Mutating a minibinder against a MarR family regulator

The target is a MarR family transcriptional regulator from Nitrososphaerota.

Target sequence: MSERKPYRNFKKREPSLTTEQKVEQFVIRNSKNGYFTKVSTISYKFDVSEDMAWSIVGELLSSGSFESIHDEYSGEMKLCENGKTYSILDLERKRKKDKYRNNKKQSKKKSPPKANS

Starting binder sequence: HELLEELEEVIRLLAQIAKQMVDLIALYGARILIVINAGEDEEESEEKKKEKKEEVKRIIAEFMRLYMKAYREGMEALRELREVLEAIAEAQ

The two are predicted to dock like this:
């Protein structure tokens, strides 16, 4: 009758990473790919409250392994690995430059966006 | 040569800690403003005002904990800086 406790392996599965650890890995990956991570992105991607997302970012900044800036367009705070801010800003400028050149070459007529609903 | 490398490392550590403290101030300032400005322009109930006040208090306590951690690290780095400077002075 030992089979009446068949769930030993399922109950003893190794724990997954904590949410904070998952967020940490996400920020590191984005930093290596040349992207900042916004606080709002953490909230919806990891299904945590905005309050929790802000606290996680606070802990990451407190570790000394991450740094942050104010996003020019959204006004939100965003972060990256320590030491990566200027390299990511340079990549953002390059991406904007490439996007401008692509739009100029295509020269397609664009309908203006509607002013309201 | 080695003392100068130690000096450079301690200076970089101090600069990193200073930036860390500035980043925490900016982050928590933005966080508190969002809470304060929540609910837009509508008149707020007394219950809502109390909830905001308690939330801001909790956020400030978290900020103080993280900031004081960075501050203590800064004080350790300043002690290291003094030791390195004293060693350089003795070598001359």
């Amino acid at each position: 009758m030992s089979e009446r406790k068949p769930y030993r392996n399922f109950k003893k599965r190794e724990p997954s990473l904590t949410t904070e650890q998952k967020v940490e890995q996400f920020v590191i990956r984005n930093s290596k790919n040349g992207y900042f991570t916004k606080v709002s992105t953490i909230s919806y991607k990891f299904d945590v409250s905005e309050d929790m997302a802000w606290s996680i970012v606070g802990e990451l900044l407190s570790s000394g392994s991450f740094e942050s800036i104010h996003d020019e367009y959204s006004g939100e705070m965003k972060l990256c690995e320590n030491g990566k801010t200027y390299s990511i800003l340079d990549l953002e400028r390059k991406r904007k430059k490439d996007k401008y050149r692509n739009n100029k070459k295509q020269s397609k007529k664009k309908s203006p966006p509607k002013a309201n609903s | 040569h080695e003392l100068l490398e130690e000096l450079e490392e301690v200076i970089r550590l101090l600069a990193q800690i200073a930036k860390q403290m500035v980043d925490l101030i900016a982050l928590y300032g933005a966080r508190i403003l969002i809470v304060i400005n929540a609910g837009e322009d509508e008149e707020e109930s007394e219950e809502k005002k109390k909830e905001k006040k308690e939330e801001v208090k909790r956020i400030i306590a978290e900020f103080m904990r993280l900031y004081m951690k960075a501050y203590r690290e800064g004080m350790e780095a300043l002690r290291e800086l003094r030791e390195v400077l004293e060693a350089i002075a003795e070598a001359q």

Every structure and change in binding described here is a computational prediction, not a measurement.

How does mutating the binder's asparagine 37 to histidine and glutamate 40 to aspartate rate for binding?

Result: Neutral, the prediction says. Neither position keeps a steady contact with the target before or after, which probably explains the tolerance. The starting design remains the running best.

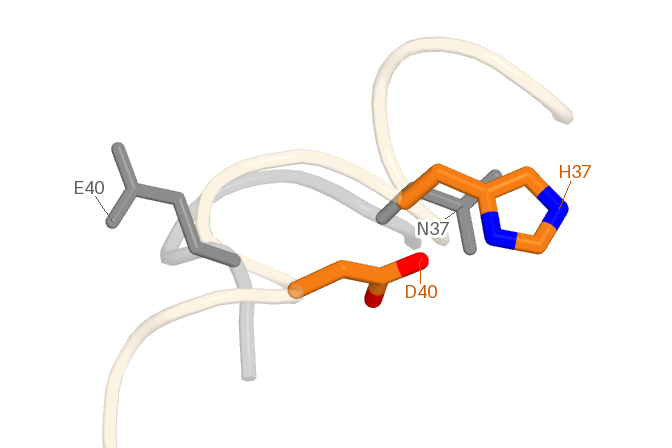
Asparagine 37 to histidine and glutamate 40 to aspartate, with old side chains gray, new ones orange, and no target residue (blue in other close-ups) near enough to draw. Throughout, dashed lines are the polar contacts of just the one model drawn; the text counts only contacts that most of the models share.

Is the design with glutamine 16 to histidine better, worse or tied?

Result: Predicted to be worse. Gln16, on the binder's first helix, hydrogen bonds to the backbone of the target's Gly64. The shorter, stiffer histidine may miss that bond, though this design cannot be placed reliably on the target.

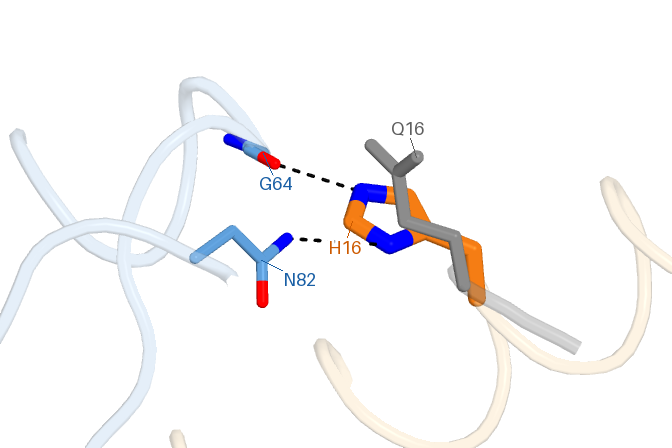
Glutamine 16 to histidine, near the target's Gly64 and Asn82.

Does mutating aspartate 23 to glutamate and glutamate 62 to aspartate reduce binding?

Result: Yes, predicted binding falls. The binder's Asp23 rests against the target's Leu61 and hydrogen bonds to its Ser68 backbone, while Glu62, on the binder's second helix, hydrogen bonds to the target's Ser55. Both mutations preserve charge, so length seems to matter at one position or both. The new contacts are uncertain.

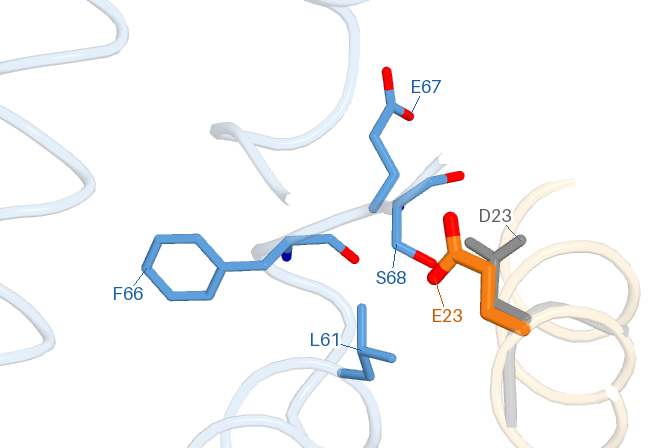
Aspartate 23 to glutamate, overlaid on the earlier pose by the target's Leu61 and Ser68.

What's the likely effect of lysine 19 to arginine with tyrosine 28 to asparagine?

Result: A predicted loss in binding. On the binder's first helix, Lys19 lies against the target's Glu67, and Tyr28 only grazes the target's Trp54, Ser55 and Gly58. With two mutations and no dependable structure, neither can be singled out.

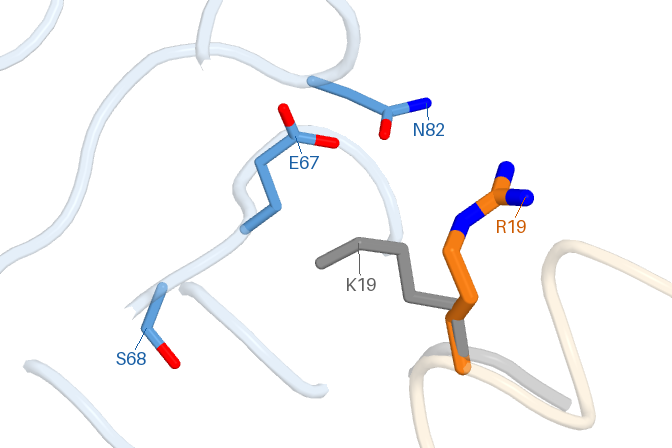
Lysine 19 to arginine, overlaid on the earlier pose by the target's Glu67 and Ser68.

How does lysine 19 to arginine rate when paired with leucine 27 to phenylalanine?

Result: Harmful to predicted binding. The binder's Leu27 nestles among the target's Trp54, Val57, Leu61 and Met77. A rigid ring might fit this hydrophobic patch poorly, but the new arrangement is unclear and the arginine could also contribute.

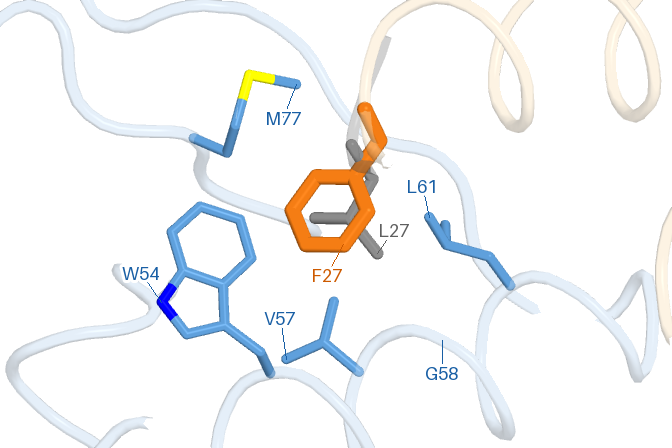
Leucine 27 to phenylalanine, overlaid among the target's Trp54, Val57, Leu61 and Met77.

Does alanine 70 to valine come out better, worse or tied?

Result: Predicted to be far better. Ala70, on the binder's second helix, has no lasting contact, whereas valine reaches the target's Ser62 and probably fills a small gap. The binder's Lys69 also gains a hydrogen bond to that serine, and its Gln20 shifts its packing from the serine to the target's Gly64. Val70 is carried forward in the new running best.

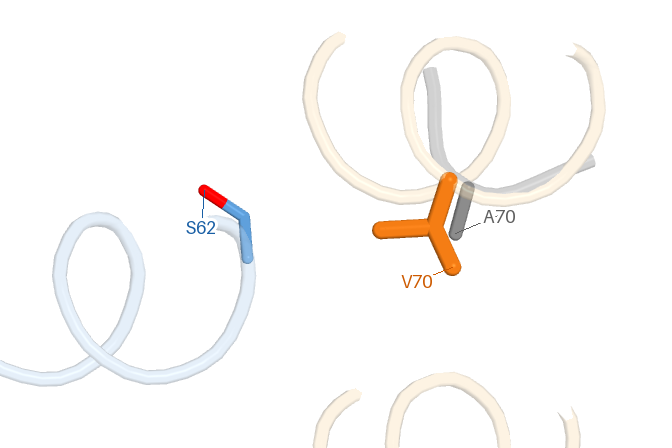
Alanine 70 to valine, beside the target's Ser62.

Does isoleucine 34 to arginine reduce binding?

Result: Yes, predicted binding drops sharply. Ile34, on the binder's first helix, sits against the target's Trp54. Arginine's placement is uncertain, but a long, charged side chain is plausibly a poor substitute for compact hydrocarbon on that ring.

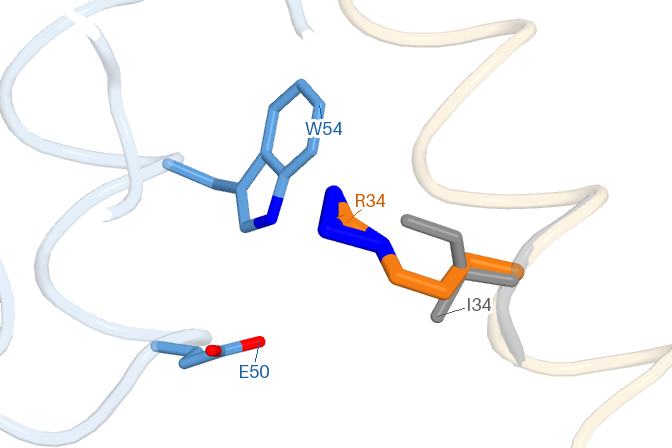
Isoleucine 34 to arginine, overlaid near the target's Glu50 and Trp54.

What should we expect from lysine 19 to aspartate?

Result: A large predicted loss. The binder's Lys19 offers a positive charge to the target's Glu67. Aspartate is shorter and negative, so repulsion is a reasonable guess, though there is no trustworthy structure to confirm it.

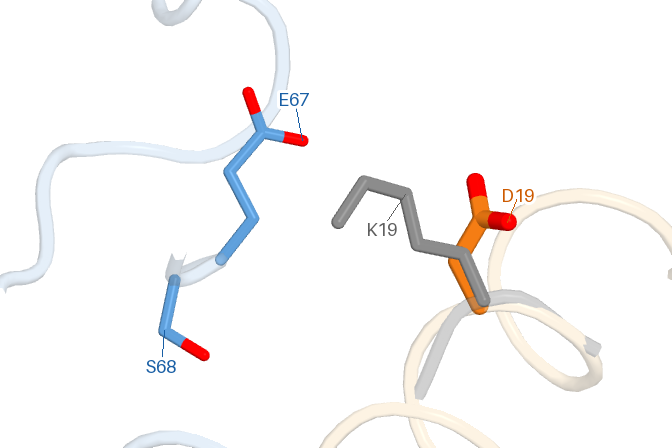
Lysine 19 to aspartate, overlaid near the target's Glu67 and Ser68.

How does valine 70 to phenylalanine rate?

Result: Predicted to be very harmful. The binder's Val70 fits against the target's Ser62, and with phenylalanine the design finds no convincing seat. The space that accommodates valine may be too small for an aromatic ring.

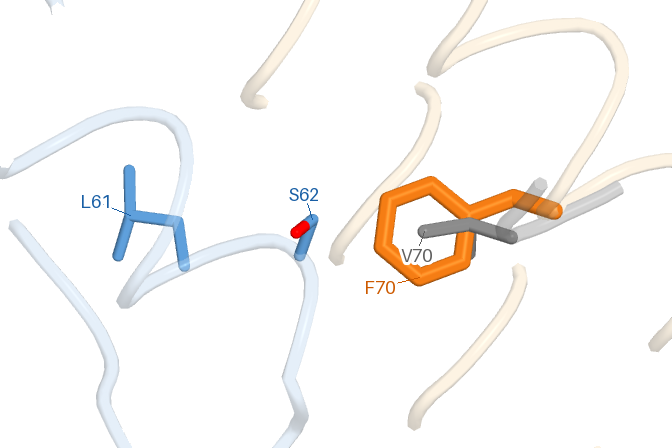
Valine 70 to phenylalanine, overlaid near the target's Leu61 and Ser62.

Is arginine 65 to methionine better, worse or a tie?

Result: Far worse, by prediction. Arg65, on the binder's second helix, forms a salt bridge with the target's Glu59. Uncharged methionine cannot make that pairing, which probably explains the loss, although its own contacts are unresolved.

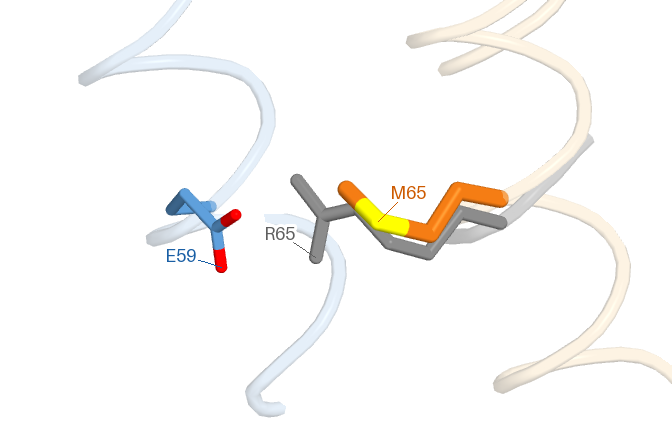
Arginine 65 to methionine, beside the target's Glu59.

Does lysine 19 to arginine with glutamate 55 to lysine reduce binding?

Result: No, predicted binding increases. The binder's Arg19 still leans on the target's Glu67, adding a salt bridge to it and a hydrogen bond to the target's Ser68 backbone. On the binder's second helix, Glu55 puts a negative charge near the target's Asp51, and Lys55 replaces that mismatch with a salt bridge. Both mutations suit their acidic neighbours, but neither is tested alone, so the credit cannot be divided. Both join Val70 in the running best.

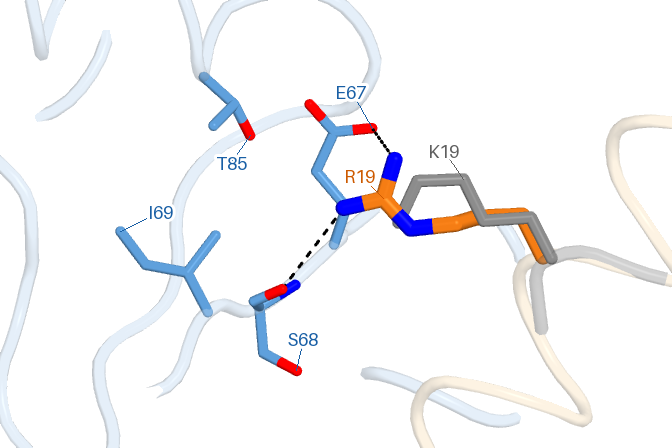
Lysine 19 to arginine, with the old binder overlaid, near the target's Glu67 and Ser68.

What's the likely effect of glutamate 83 to tyrosine?

Result: A large loss in predicted binding. Neither side chain steadily touches the target from this spot on the binder's second helix. The binder's Arg19 loses its hydrogen bond to the target's Ser68, but the local contacts do not explain the drop.

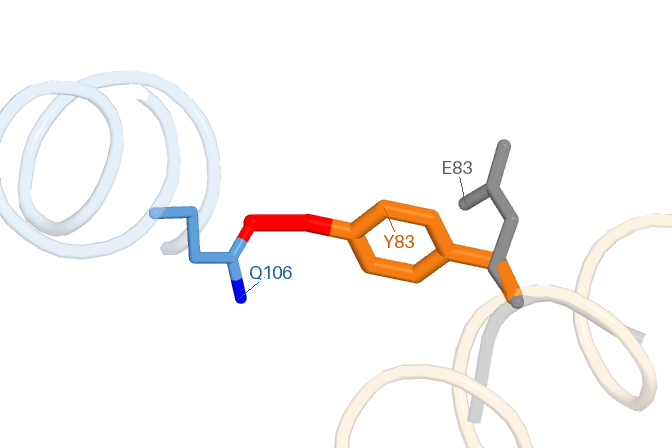
Glutamate 83 to tyrosine, with the old binder overlaid, near the target's Gln106.

How do glutamine 16 to tryptophan and glutamate 80 to tryptophan rate together?

Result: Very harmful to predicted binding. The binder's Trp16 spreads across the target's Gly64, Phe66, Glu67 and Asn82 but gives up glutamine's backbone hydrogen bond. Binder position 80 makes no stable contact either way. The binder's Asp23 and Ala30 also lose their packing against the target's Leu61 and Met77, respectively. Added bulk may disturb the fit, though either mutation could be responsible.

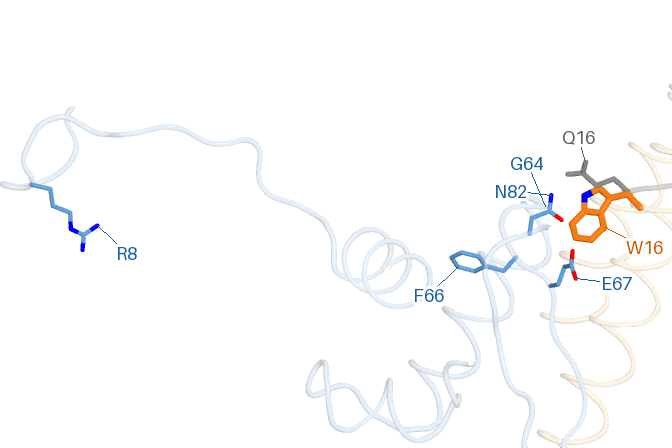
Glutamine 16 to tryptophan, near the target's Gly64, Phe66, Glu67 and Asn82.

Is leucine 27 to phenylalanine, on its own, better, worse or tied?

Result: Predicted to be worse. The ring keeps leucine's partners and adds the target's Val39 and Gly58. The binder's Leu24 now meets the target's Ser62, and the binder's Asp23 moves its packing from the target's Leu61 to Glu67. Meanwhile, the binder's Arg19 loses its backbone bond to the target's Ser68. The ring seems to touch more of the target at its neighbours' expense.

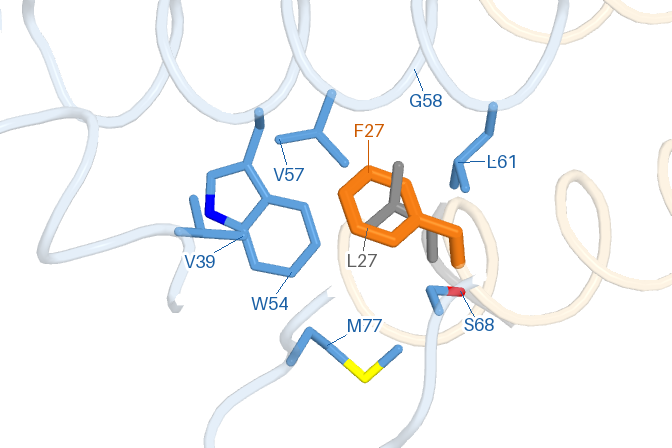
Leucine 27 to phenylalanine, among the target's Val39, Trp54, Leu61 and Met77.

Does glutamate 80 to glutamine reduce binding?

Result: No, predicted binding holds. Neither residue engages the target consistently from the binder's second helix, so the charge appears dispensable. The running best keeps Glu80.

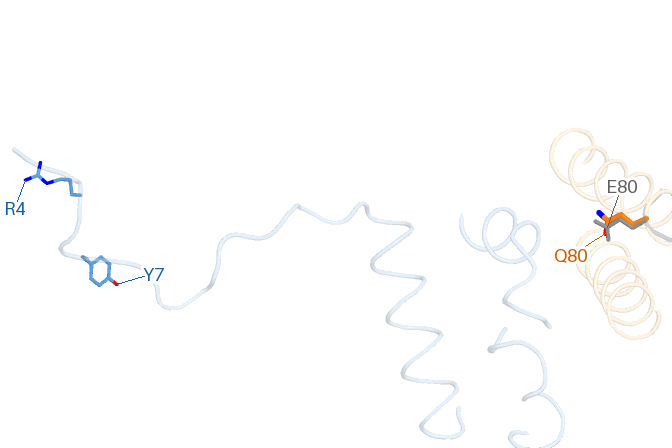
Glutamate 80 to glutamine, near the target's Arg4 and Tyr7.

What should we expect from glutamate 6 to arginine with valine 70 to isoleucine?

Result: A large predicted loss. Like valine, the binder's Ile70 touches the target's Ser62, while binder position 6 has no steady partner before or after. The binder's Arg19 loses its packing against the target's Glu67 and its bond to Ser68, and the binder's Lys55 loses its salt bridge to the target's Asp51. Extra bulk at position 70 could be the cause, but so could the charge reversal.

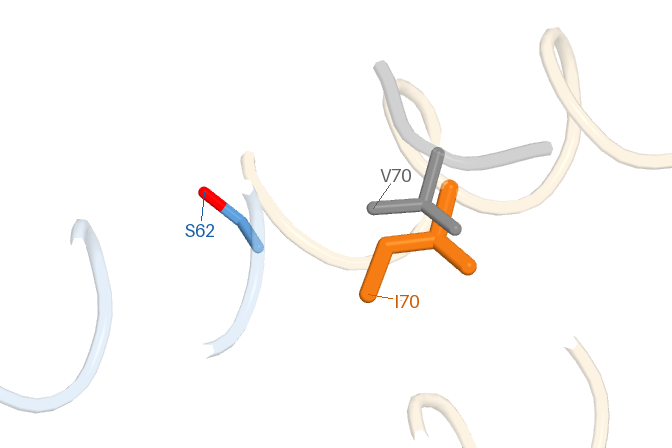
Valine 70 to isoleucine, beside the target's Ser62.

How does arginine 31 to phenylalanine with glutamate 73 to aspartate rate?

Result: Predicted to be very harmful. Arg31, on the binder's first helix, lies against the target's Trp54 and hydrogen bonds to its Ser55 and Asp51 backbone. The binder's Glu73 has no regular contact. Phenylalanine cannot supply those bonds, making it the likelier cause, but the mutations are not separated and the new structure is unreliable.

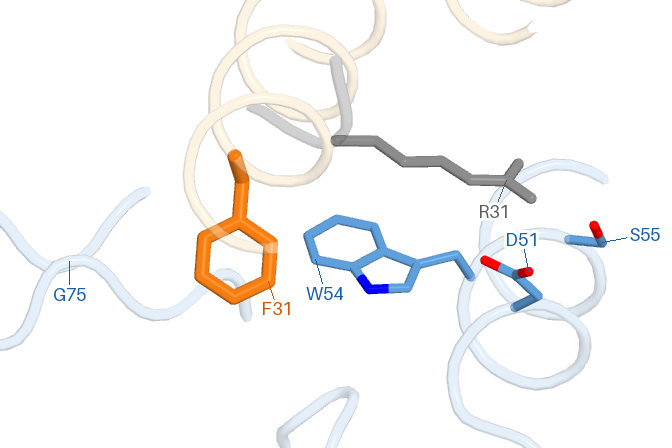
Arginine 31 to phenylalanine, overlaid near the target's Asp51, Trp54 and Ser55.

Is glutamate 6 to aspartate with arginine 65 to valine better, worse or tied?

Result: Far worse in predicted binding. Binder position 6 still lacks a steady contact, and Val65 forfeits the salt bridge to the target's Glu59. The binder's Arg19 also loses its packing against the target's Glu67 and its bond to Ser68. The earlier methionine design points to the missing arginine as the probable cause.

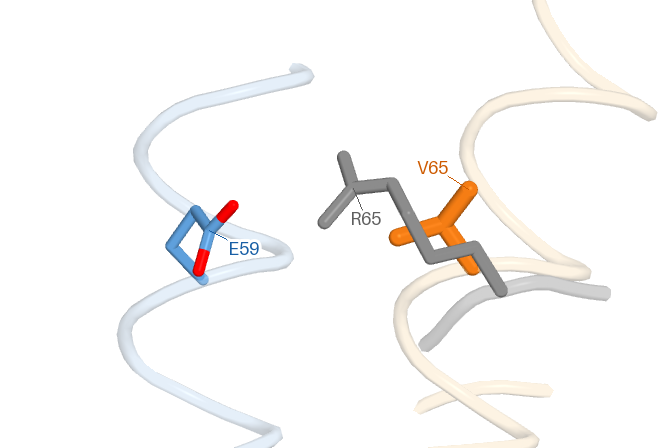
Arginine 65 to valine, beside the target's Glu59.

The best design overall combines alanine 70 to valine, lysine 19 to arginine and glutamate 55 to lysine. It ranks far above the start, and its interface is predicted with confidence.

Its sequence: HELLEELEEVIRLLAQIARQMVDLIALYGARILIVINAGEDEEESEEKKKEKKEKVKRIIAEFMRLYMKVYREGMEALRELREVLEAIAEAQ

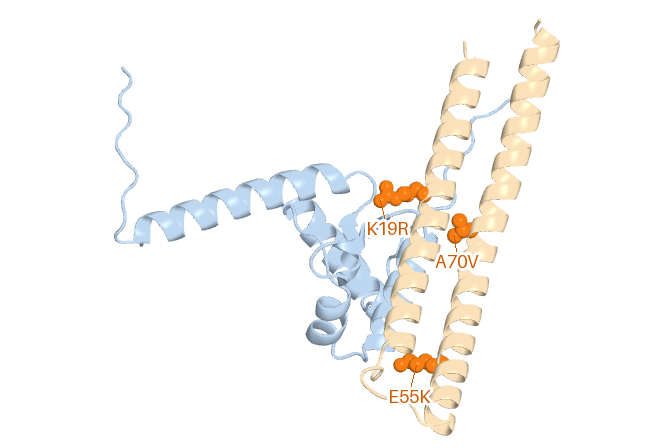
The whole final complex, with the target pale blue, the binder pale orange and side chains that differ from the start as orange spheres.

The predictions favor a binder whose first helix covers the target's hydrophobic patch around Trp54 with the nonaromatic side chains Leu27, Ala30 and Ile34. Around them, the binder's Gln16, Gln20, Asp23 and Arg31 hydrogen bond to the target's backbone. On the binder's second helix, Glu62 bonds to the target's Ser55, while Leu66, Lys69 and a compact Val70 gather around the target's Ser62.

They also favor positive charges facing the target's acids: binder Arg19, Lys55 and Arg65 pair with target Glu67, Asp51 and Glu59, respectively. They disfavor phenylalanine at binder positions 27 and 70, aspartate at 19, arginine at 34, the loss of Arg65 and, for unclear reasons, tyrosine at 83.